# Designing a nanobody against Arabidopsis SUV3

The target is the mitochondrial DExH-box ATP-dependent RNA helicase DExH16 (SUV3) from Arabidopsis thaliana.

Target sequence: LVEDILKVTGDDVEVHTYERLSPLVPLKVPVSSVSSIKTGDCLVTFSRKDIYAYKKTIERAGKHLCSVVYGSLPPETRTAQATRFNDETNDFDVLVASDAIGMGLNLNISRIIFSTLQKYDGSETRDLTVSEIKQIAGRAGRFQSKFPIGEVTCLHKEDLPLLHSSLKSPSPILERAGLFPTFDLLS

Starting nanobody, numbered sequentially along the chain: DVQLVESGGGLVQPGGSLRLSCAASGFTFSEYDVGWFRQAPGKEREFIGAISWSGYDTYYAVSEKGRFTISRDNSKNTLYLQMNSLRPEDTAVYYCAAGEYSEPLDFEYDYWGQGTLVTVSS

A model of the two together, with the target as the first chain:
Amino acid sequence: LVEDILKVTGDDVEVHTYERLSPLVPLKVPVSSVSSIKTGDCLVTFSRKDIYAYKKTIERAGKHLCSVVYGSLPPETRTAQATRFNDETNDFDVLVASDAIGMGLNLNISRIIFSTLQKYDGSETRDLTVSEIKQIAGRAGRFQSKFPIGEVTCLHKEDLPLLHSSLKSPSPILERAGLFPTFDLLS
Amino acid sequence: DVQLVESGGGLVQPGGSLRLSCAASGFTFSEYDVGWFRQAPGKEREFIGAISWSGYDTYYAVSEKGRFTISRDNSKNTLYLQMNSLRPEDTAVYYCAAGEYSEPLDFEYDYWGQGTLVTVSS
């Protein structure tokens, strides 16, 4: 079933080696402290309040500046934030973002860090689905970029089991979290 | 005691310029995001712009594109708003505000000034 879907859509492994999927490494250690934030990190959260709170917390540590991306940003602003994050000539080398990081943006992310595996969906707080986790995690790493191998982890140790079990789902489509490589723009 | 005191308001002709200042005391100004708001008679308070604690990020209301410039000087504990090409509809009381963990585009700032009146007379 999964193979048939890949072949029908034209997304088989050998056909899109030009739009290659990066290896994704689920880490076993959480990012428990701001001191563990590194260049190329994307901290994922699910409210604008938390985005700006994490941005400020990270910046106050004095080692990084943060770009922000979320769905309600105007398109021009999202593009400017993404450009600033990708620009190696400045100190804006960390991203704090919502699950909107897949909305047609070219982002050179080294490591995805989930602040939580729950989101408010407009009516209730619920766990992220396996598909949501894989889509977000798959944004880490890019072939022929500064970060060719993607890493993924959580802020909290308690979330790691769900993250790891979600990434181990037996779907080849899910192992290719970048099955929307048409959104991997020019690099 | 925390204080934010706006100054620099007054009467100005359409097309003119004003520079507003907001002097801060009673808190560590350099640790706060700060912003400008205004309220015209009979209208709700509206966001004009904000600048992050570090000064590296600025945000502007879409309606103010290119006419207003926000800046800060942490050594003087002062926030500024340079207003150019003023119009009669810019007539309002202008407020500064400060927040430690506030969303820059939201009215949830912790401290507010008393306001300074700007009148643009045609």

All structures and binding outcomes here come from computed models of the complex, not from measurements.

## Design 1

Which tag fits E103D/P104T/L105M against the starting nanobody: better, worse or tie?

Prediction: Worse. In the binder's original CDR3, E103 forms a salt bridge with target R48, both E103 and P104 rest against target Y52, and L105 grazes target Y70. The mutant cannot be placed reliably, so its contacts are unknown. The starting nanobody remains the parent sequence.

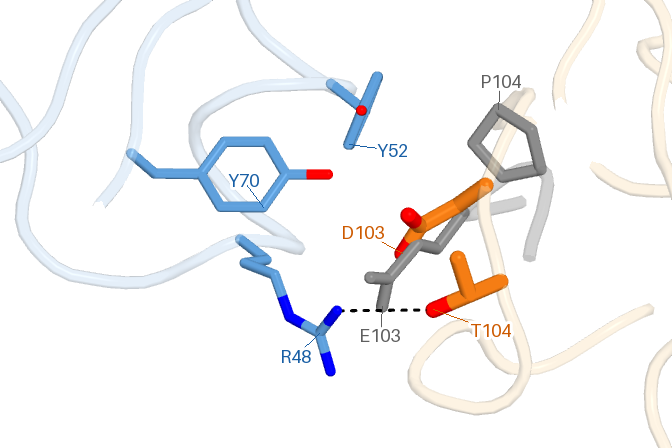
E103D and P104T, with old side chains in gray, new ones in orange, and target R48, Y52 and Y70 in blue. Here and below, any dashes link polar atoms that lie close in one sampled model; a bond that most other predictions lack is treated as absent in the text.

## Design 2

Does S102P/E103D/P104T improve the fit with the target?

Prediction: No, modelled binding worsens. Binder S102 has no stable contact to lose, but the residues facing target R48 and Y52 change again, and no dependable pose emerges. Proline restricts the backbone, so moving it may reshape CDR3, although no single mutation can be blamed. The parent sequence stays.

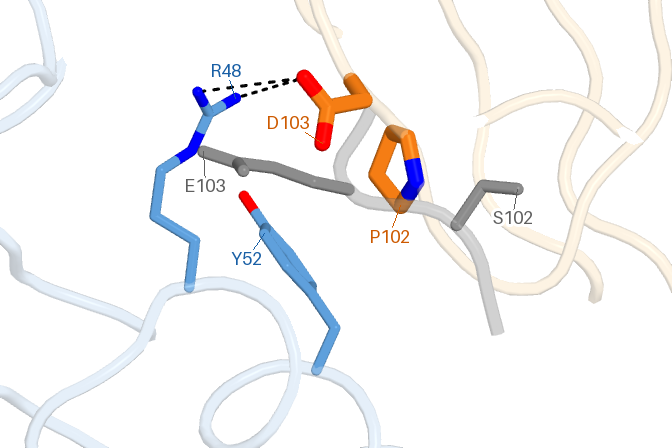
E103D and S102P near target R48 and Y52, with the old binder overlaid on the new pose.

## Design 3

Is binding enhanced by E103D/P104T/L105Y?

Prediction: No, it is expected to diminish. A large aromatic ring replaces the binder leucine that skims target Y70, and the placement is again uncertain. All three designs so far share E103D and P104T, which casts suspicion on that pair without separating them. These mutations are dropped.

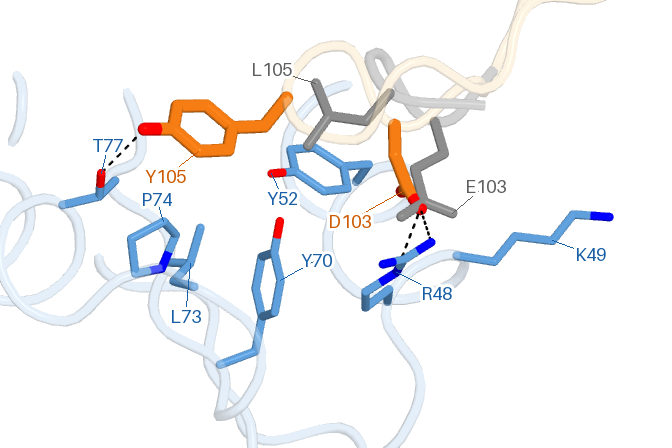
E103D and L105Y with target residues including R48, Y52, Y70 and P74.

## Design 4

True or false: would Y56R/P104Y outperform the parent sequence?

Prediction: True, computed binding improves. In CDR2, R56 lies against target L65 as the tyrosine did. In CDR3, Y104 meets target P74, whereas the proline met Y52. The pose shifts, bringing binder Y101 onto target Y52 and costing binder E103 its packing and salt bridge with target R48. New aromatic packing may outweigh that loss, but neither mutation is tested alone. Both enter the parent sequence.

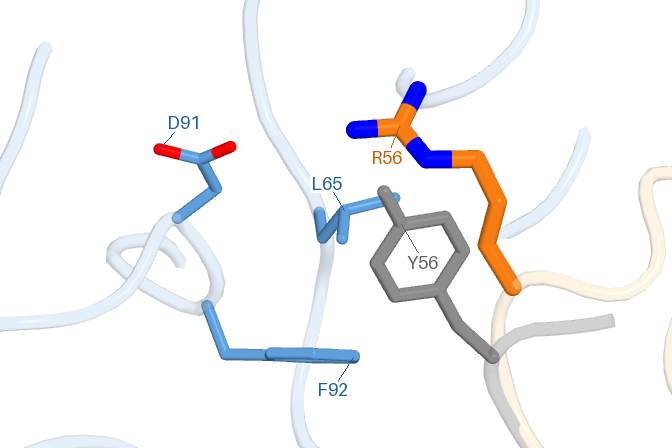
Y56R beside target L65, D91 and F92.

## Design 5

How should R56H/Y59W/E103D rank against the parent sequence?

Prediction: About level with it. Binder H56 still leans on target L65, and binder position 59 makes only glancing contact with either ring. The shorter D103 keeps target Y52, leaves K55 and restores the salt bridge to R48. Binder E31 also gains a backbone hydrogen bond to target R60. These gains bring no clear advantage, and the parent sequence is unchanged.

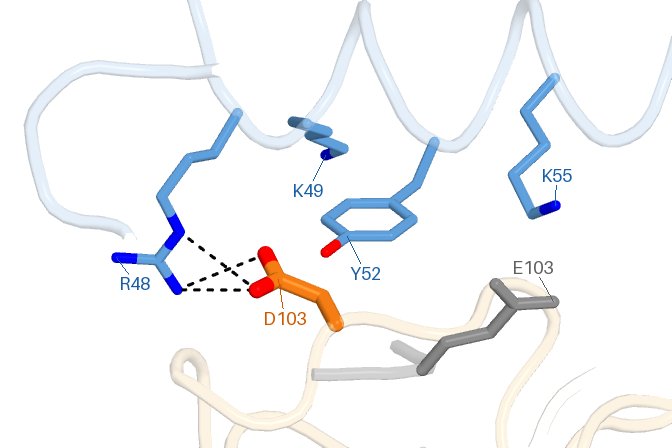
E103D among target R48, K49, Y52 and K55.

## Design 6

Is R56Y/E103D/Y104W better than the parent sequence, worse, or tied?

Prediction: Far worse. In the parent sequence, these three positions touch target L65, Y52 and K55, and P74, respectively. The mutant has no trustworthy pose to compare. Tryptophan may be too bulky at binder position 104, but that is an inference from a combined change. Nothing carries forward.

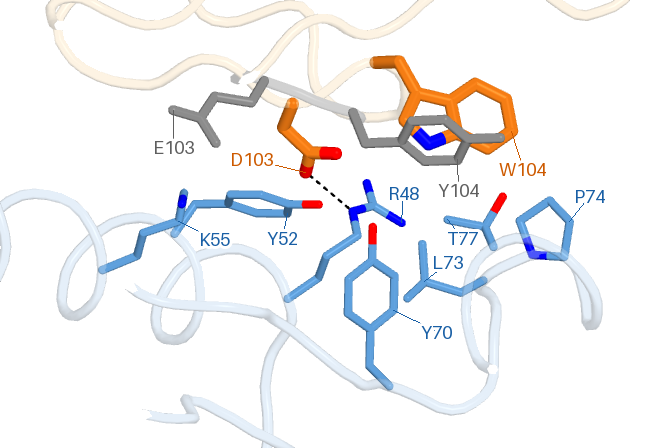
E103D and Y104W with target residues including R48, Y52, K55 and P74.

## Design 7

Does R56Y/Y59W/E103D/Y109S improve complementarity at the interface?

Prediction: Yes, modelled binding improves greatly. Binder Y56 holds the contact with target L65, and D103 pairs with target R48 while touching Y52. Neither W59 nor S109 engages the target steadily. As the pose shifts, binder Y104 settles against target Y52 and V68 and adds a backbone hydrogen bond to Y52, while binder Y101 leaves target Y52 and A53.

The better-seated Y104 may explain the gain, though no one mutation earns the credit. R56Y and E103D also occur in design 6, so their surroundings seem to matter. All four mutations join the parent sequence.

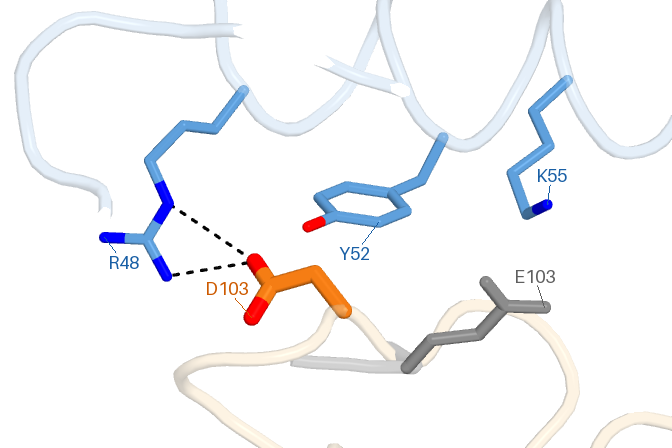
E103D alongside target R48, Y52 and K55.

## Design 8

Does D33E enhance binding to the target?

Prediction: No, computed binding is diminished. In CDR1, D33 has no lasting target contact, and the longer glutamate only brushes target K56. Binder Y101 gains packing with target K49 and Y52, but binder Y104 loses its hold on Y52 and V68. Binder D57 also ends up near the similarly charged target E59. One extra methylene group thus appears to disturb contacts in other loops. The parent sequence keeps D33.

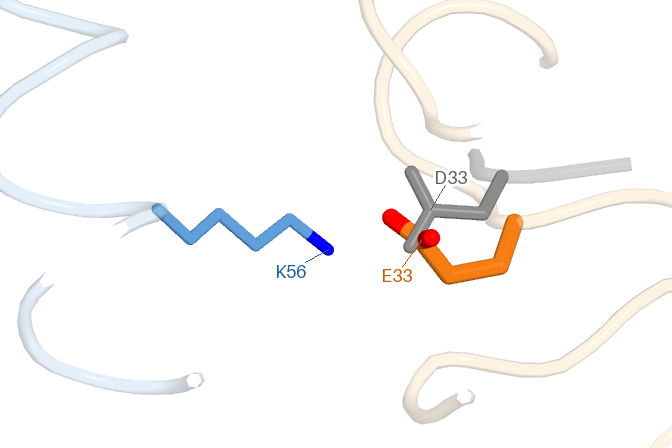
D33E next to target K56.

## Design 9

True or false: would D33E/Y111S beat the parent sequence?

Prediction: False, it is expected to fall far short. Neither original residue contacts the target steadily, and the mutant has no reliable pose. Since D33E alone does less harm, Y111S seems to deepen the loss, perhaps because the tyrosine supports the base of CDR3. Both mutations are discarded.

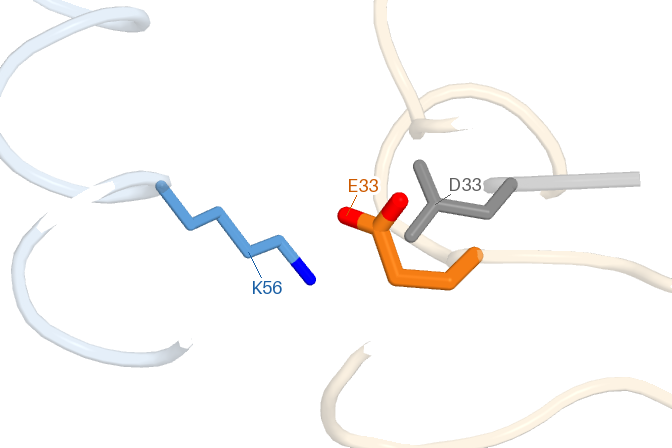
D33E shown with target K56.

## Design 10

Where does S52D/E108S/Y111S rank relative to the parent sequence?

Prediction: Far below it. Binder S52 in CDR2 and E108 and Y111 in CDR3 lack persistent target contacts, and the mutant's placement is doubtful, so contacts do not explain the result. The recurrence of Y111S fits a structural role for that tyrosine without proving one. The parent sequence stands.

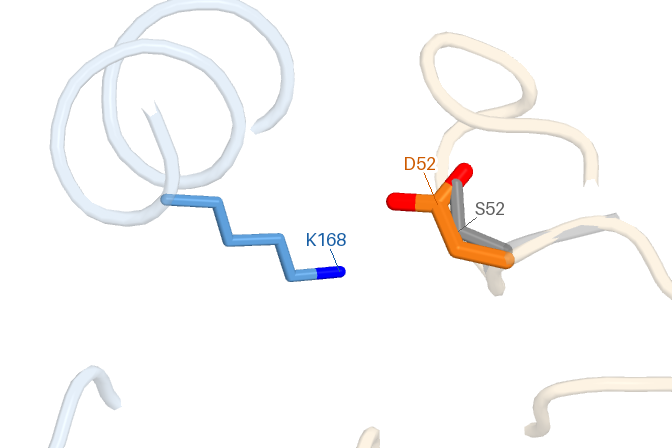
S52D and target K168, with the old binder overlaid on the new pose.

## Design 11

Which tag suits S30D/S52E/S54H/Y56R/E108Q: better, worse or tie?

Prediction: Better. Two CDR2 serines without steady contacts give way to longer side chains. Binder E52 forms a salt bridge with target K55, despite lying near the negative target E59. Binder H54 hydrogen bonds to target E59 and nestles against it and L65. Binder R56 keeps the L65 contact and adds a salt bridge to target D91.

Binder D30 and Q108, like their predecessors, make no stable contact. Elsewhere, binder E31 gains packing with target R60, and binder W53 loses it with target K56. Greater reach and matched charges in CDR2 plausibly drive the gain, though none is isolated. All five mutations enter the parent sequence.

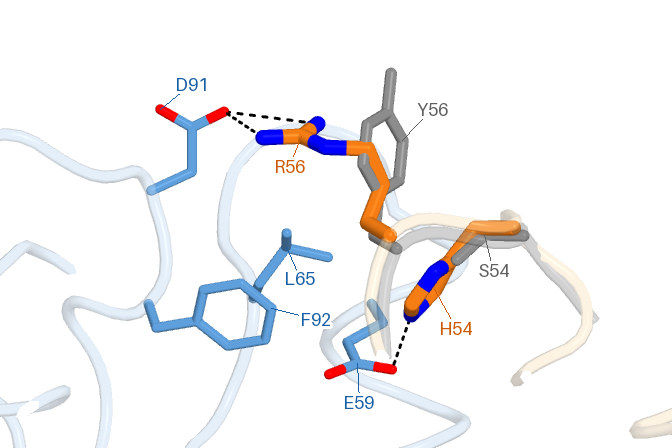
Y56R and S54H with target E59, L65, D91 and F92.

## Design 12

Does R56I give a better-matched interface?

Prediction: No, modelled binding worsens sharply. Binder I56 touches target F92 but gives up both L65 and the salt bridge to D91. Binder H54 loses its hydrogen bond to target E59 and its contact with L65, and binder D57 loses its salt bridge to target K55.

New polar links from binder E31, D33 and W53 to target R60, K56 and E59 do not compensate. Since uncharged tyrosine and histidine are tolerated here in earlier designs, isoleucine's short, branched shape may matter as well as the missing charge. The parent sequence retains R56.

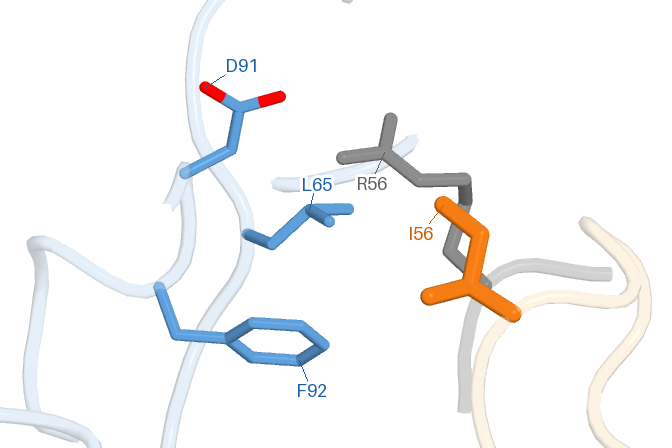
R56I beside target L65, D91 and F92.

## Design 13

Is binding enhanced by V62K?

Prediction: No, it is expected to be essentially unaltered. This framework position has no steady target contact with either side chain. Binder E31 trades a backbone hydrogen bond to target R60 for a salt bridge, and binder R56 and D103 pick up target F92 and Y70. Meanwhile, binder D57 loses its links to target K55 and F92. The changes appear to cancel, and V62K is not kept.

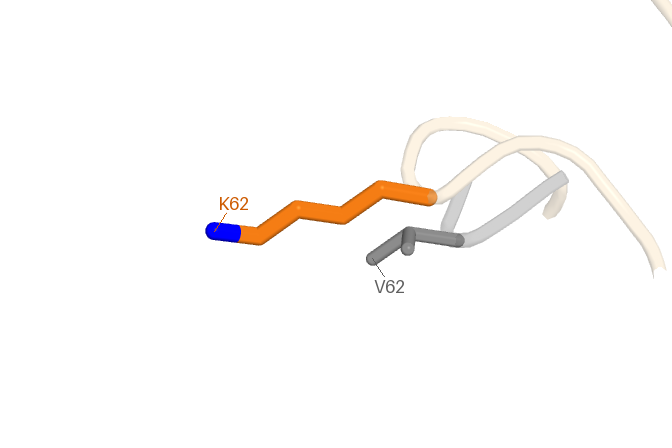
V62K, with no target residue near enough to draw.

## Design 14

True or false: would E52S/H54Y/Q108E outperform the parent sequence?

Prediction: False, computed binding is weaker. Binder S52 gives up the salt bridge to target K55, though it also removes a like charge near E59. Binder Y54 hydrogen bonds to target K55 instead of E59 and lies against E59, L65 and F92. Binder R56 and D57 lose their packing with L65 and F92, respectively, suggesting that the larger ring crowds them. Binder position 108 still makes no stable contact. The parent sequence is retained.

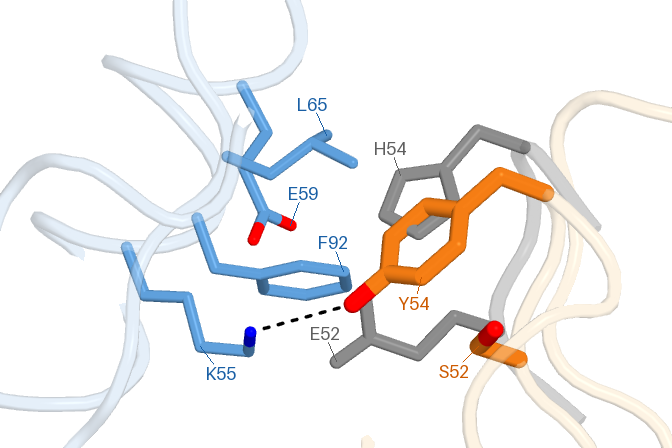
H54Y and E52S with target K55, E59, L65 and F92.

## What the target wants from a binder

Design 11 is the best overall, with predicted binding far better than that of the starting nanobody. It carries S30D, S52E, S54H, Y56R, Y59W, E103D, P104Y, E108Q and Y109S.

Final sequence: DVQLVESGGGLVQPGGSLRLSCAASGFTFDEYDVGWFRQAPGKEREFIGAIEWHGRDTWYAVSEKGRFTISRDNSKNTLYLQMNSLRPEDTAVYYCAAGEYSDYLDFQSDYWGQGTLVTVSS

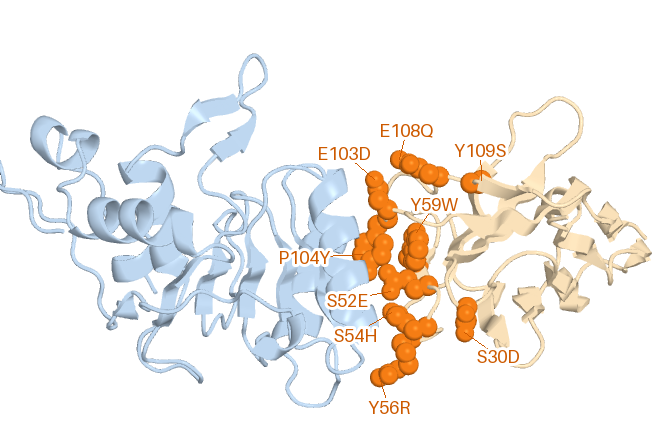
The final complex, with the target in pale blue, the binder in pale orange and side chains that differ from the start as orange spheres.

In CDR2, the predictions favor matched charges combined with packing. Acidic binder E52 and D57 face target K55, with D57 also reaching R84. The rings of binder W53 and H54 cover target E59, R60 and L65, while binder E31 in CDR1 also meets R60. Binder position 56 suits a side chain that reaches target L65, and arginine can additionally pair with D91.

In CDR3, they favor an acid at 103 for target R48 and tyrosine at 104, which in the final model lies against target Y52, V68, L73 and Q81 and hydrogen bonds to R84. Binder E100 and Y101 hold target K56, and binder L105 rests on target R48, Y70 and S72.

The predictions argue against isoleucine at binder position 56 and glutamate at 33. On evidence from combined mutations only, they also disfavor threonine or tryptophan at 104 and serine at 111, a position that may support the binding loop without contacting the target.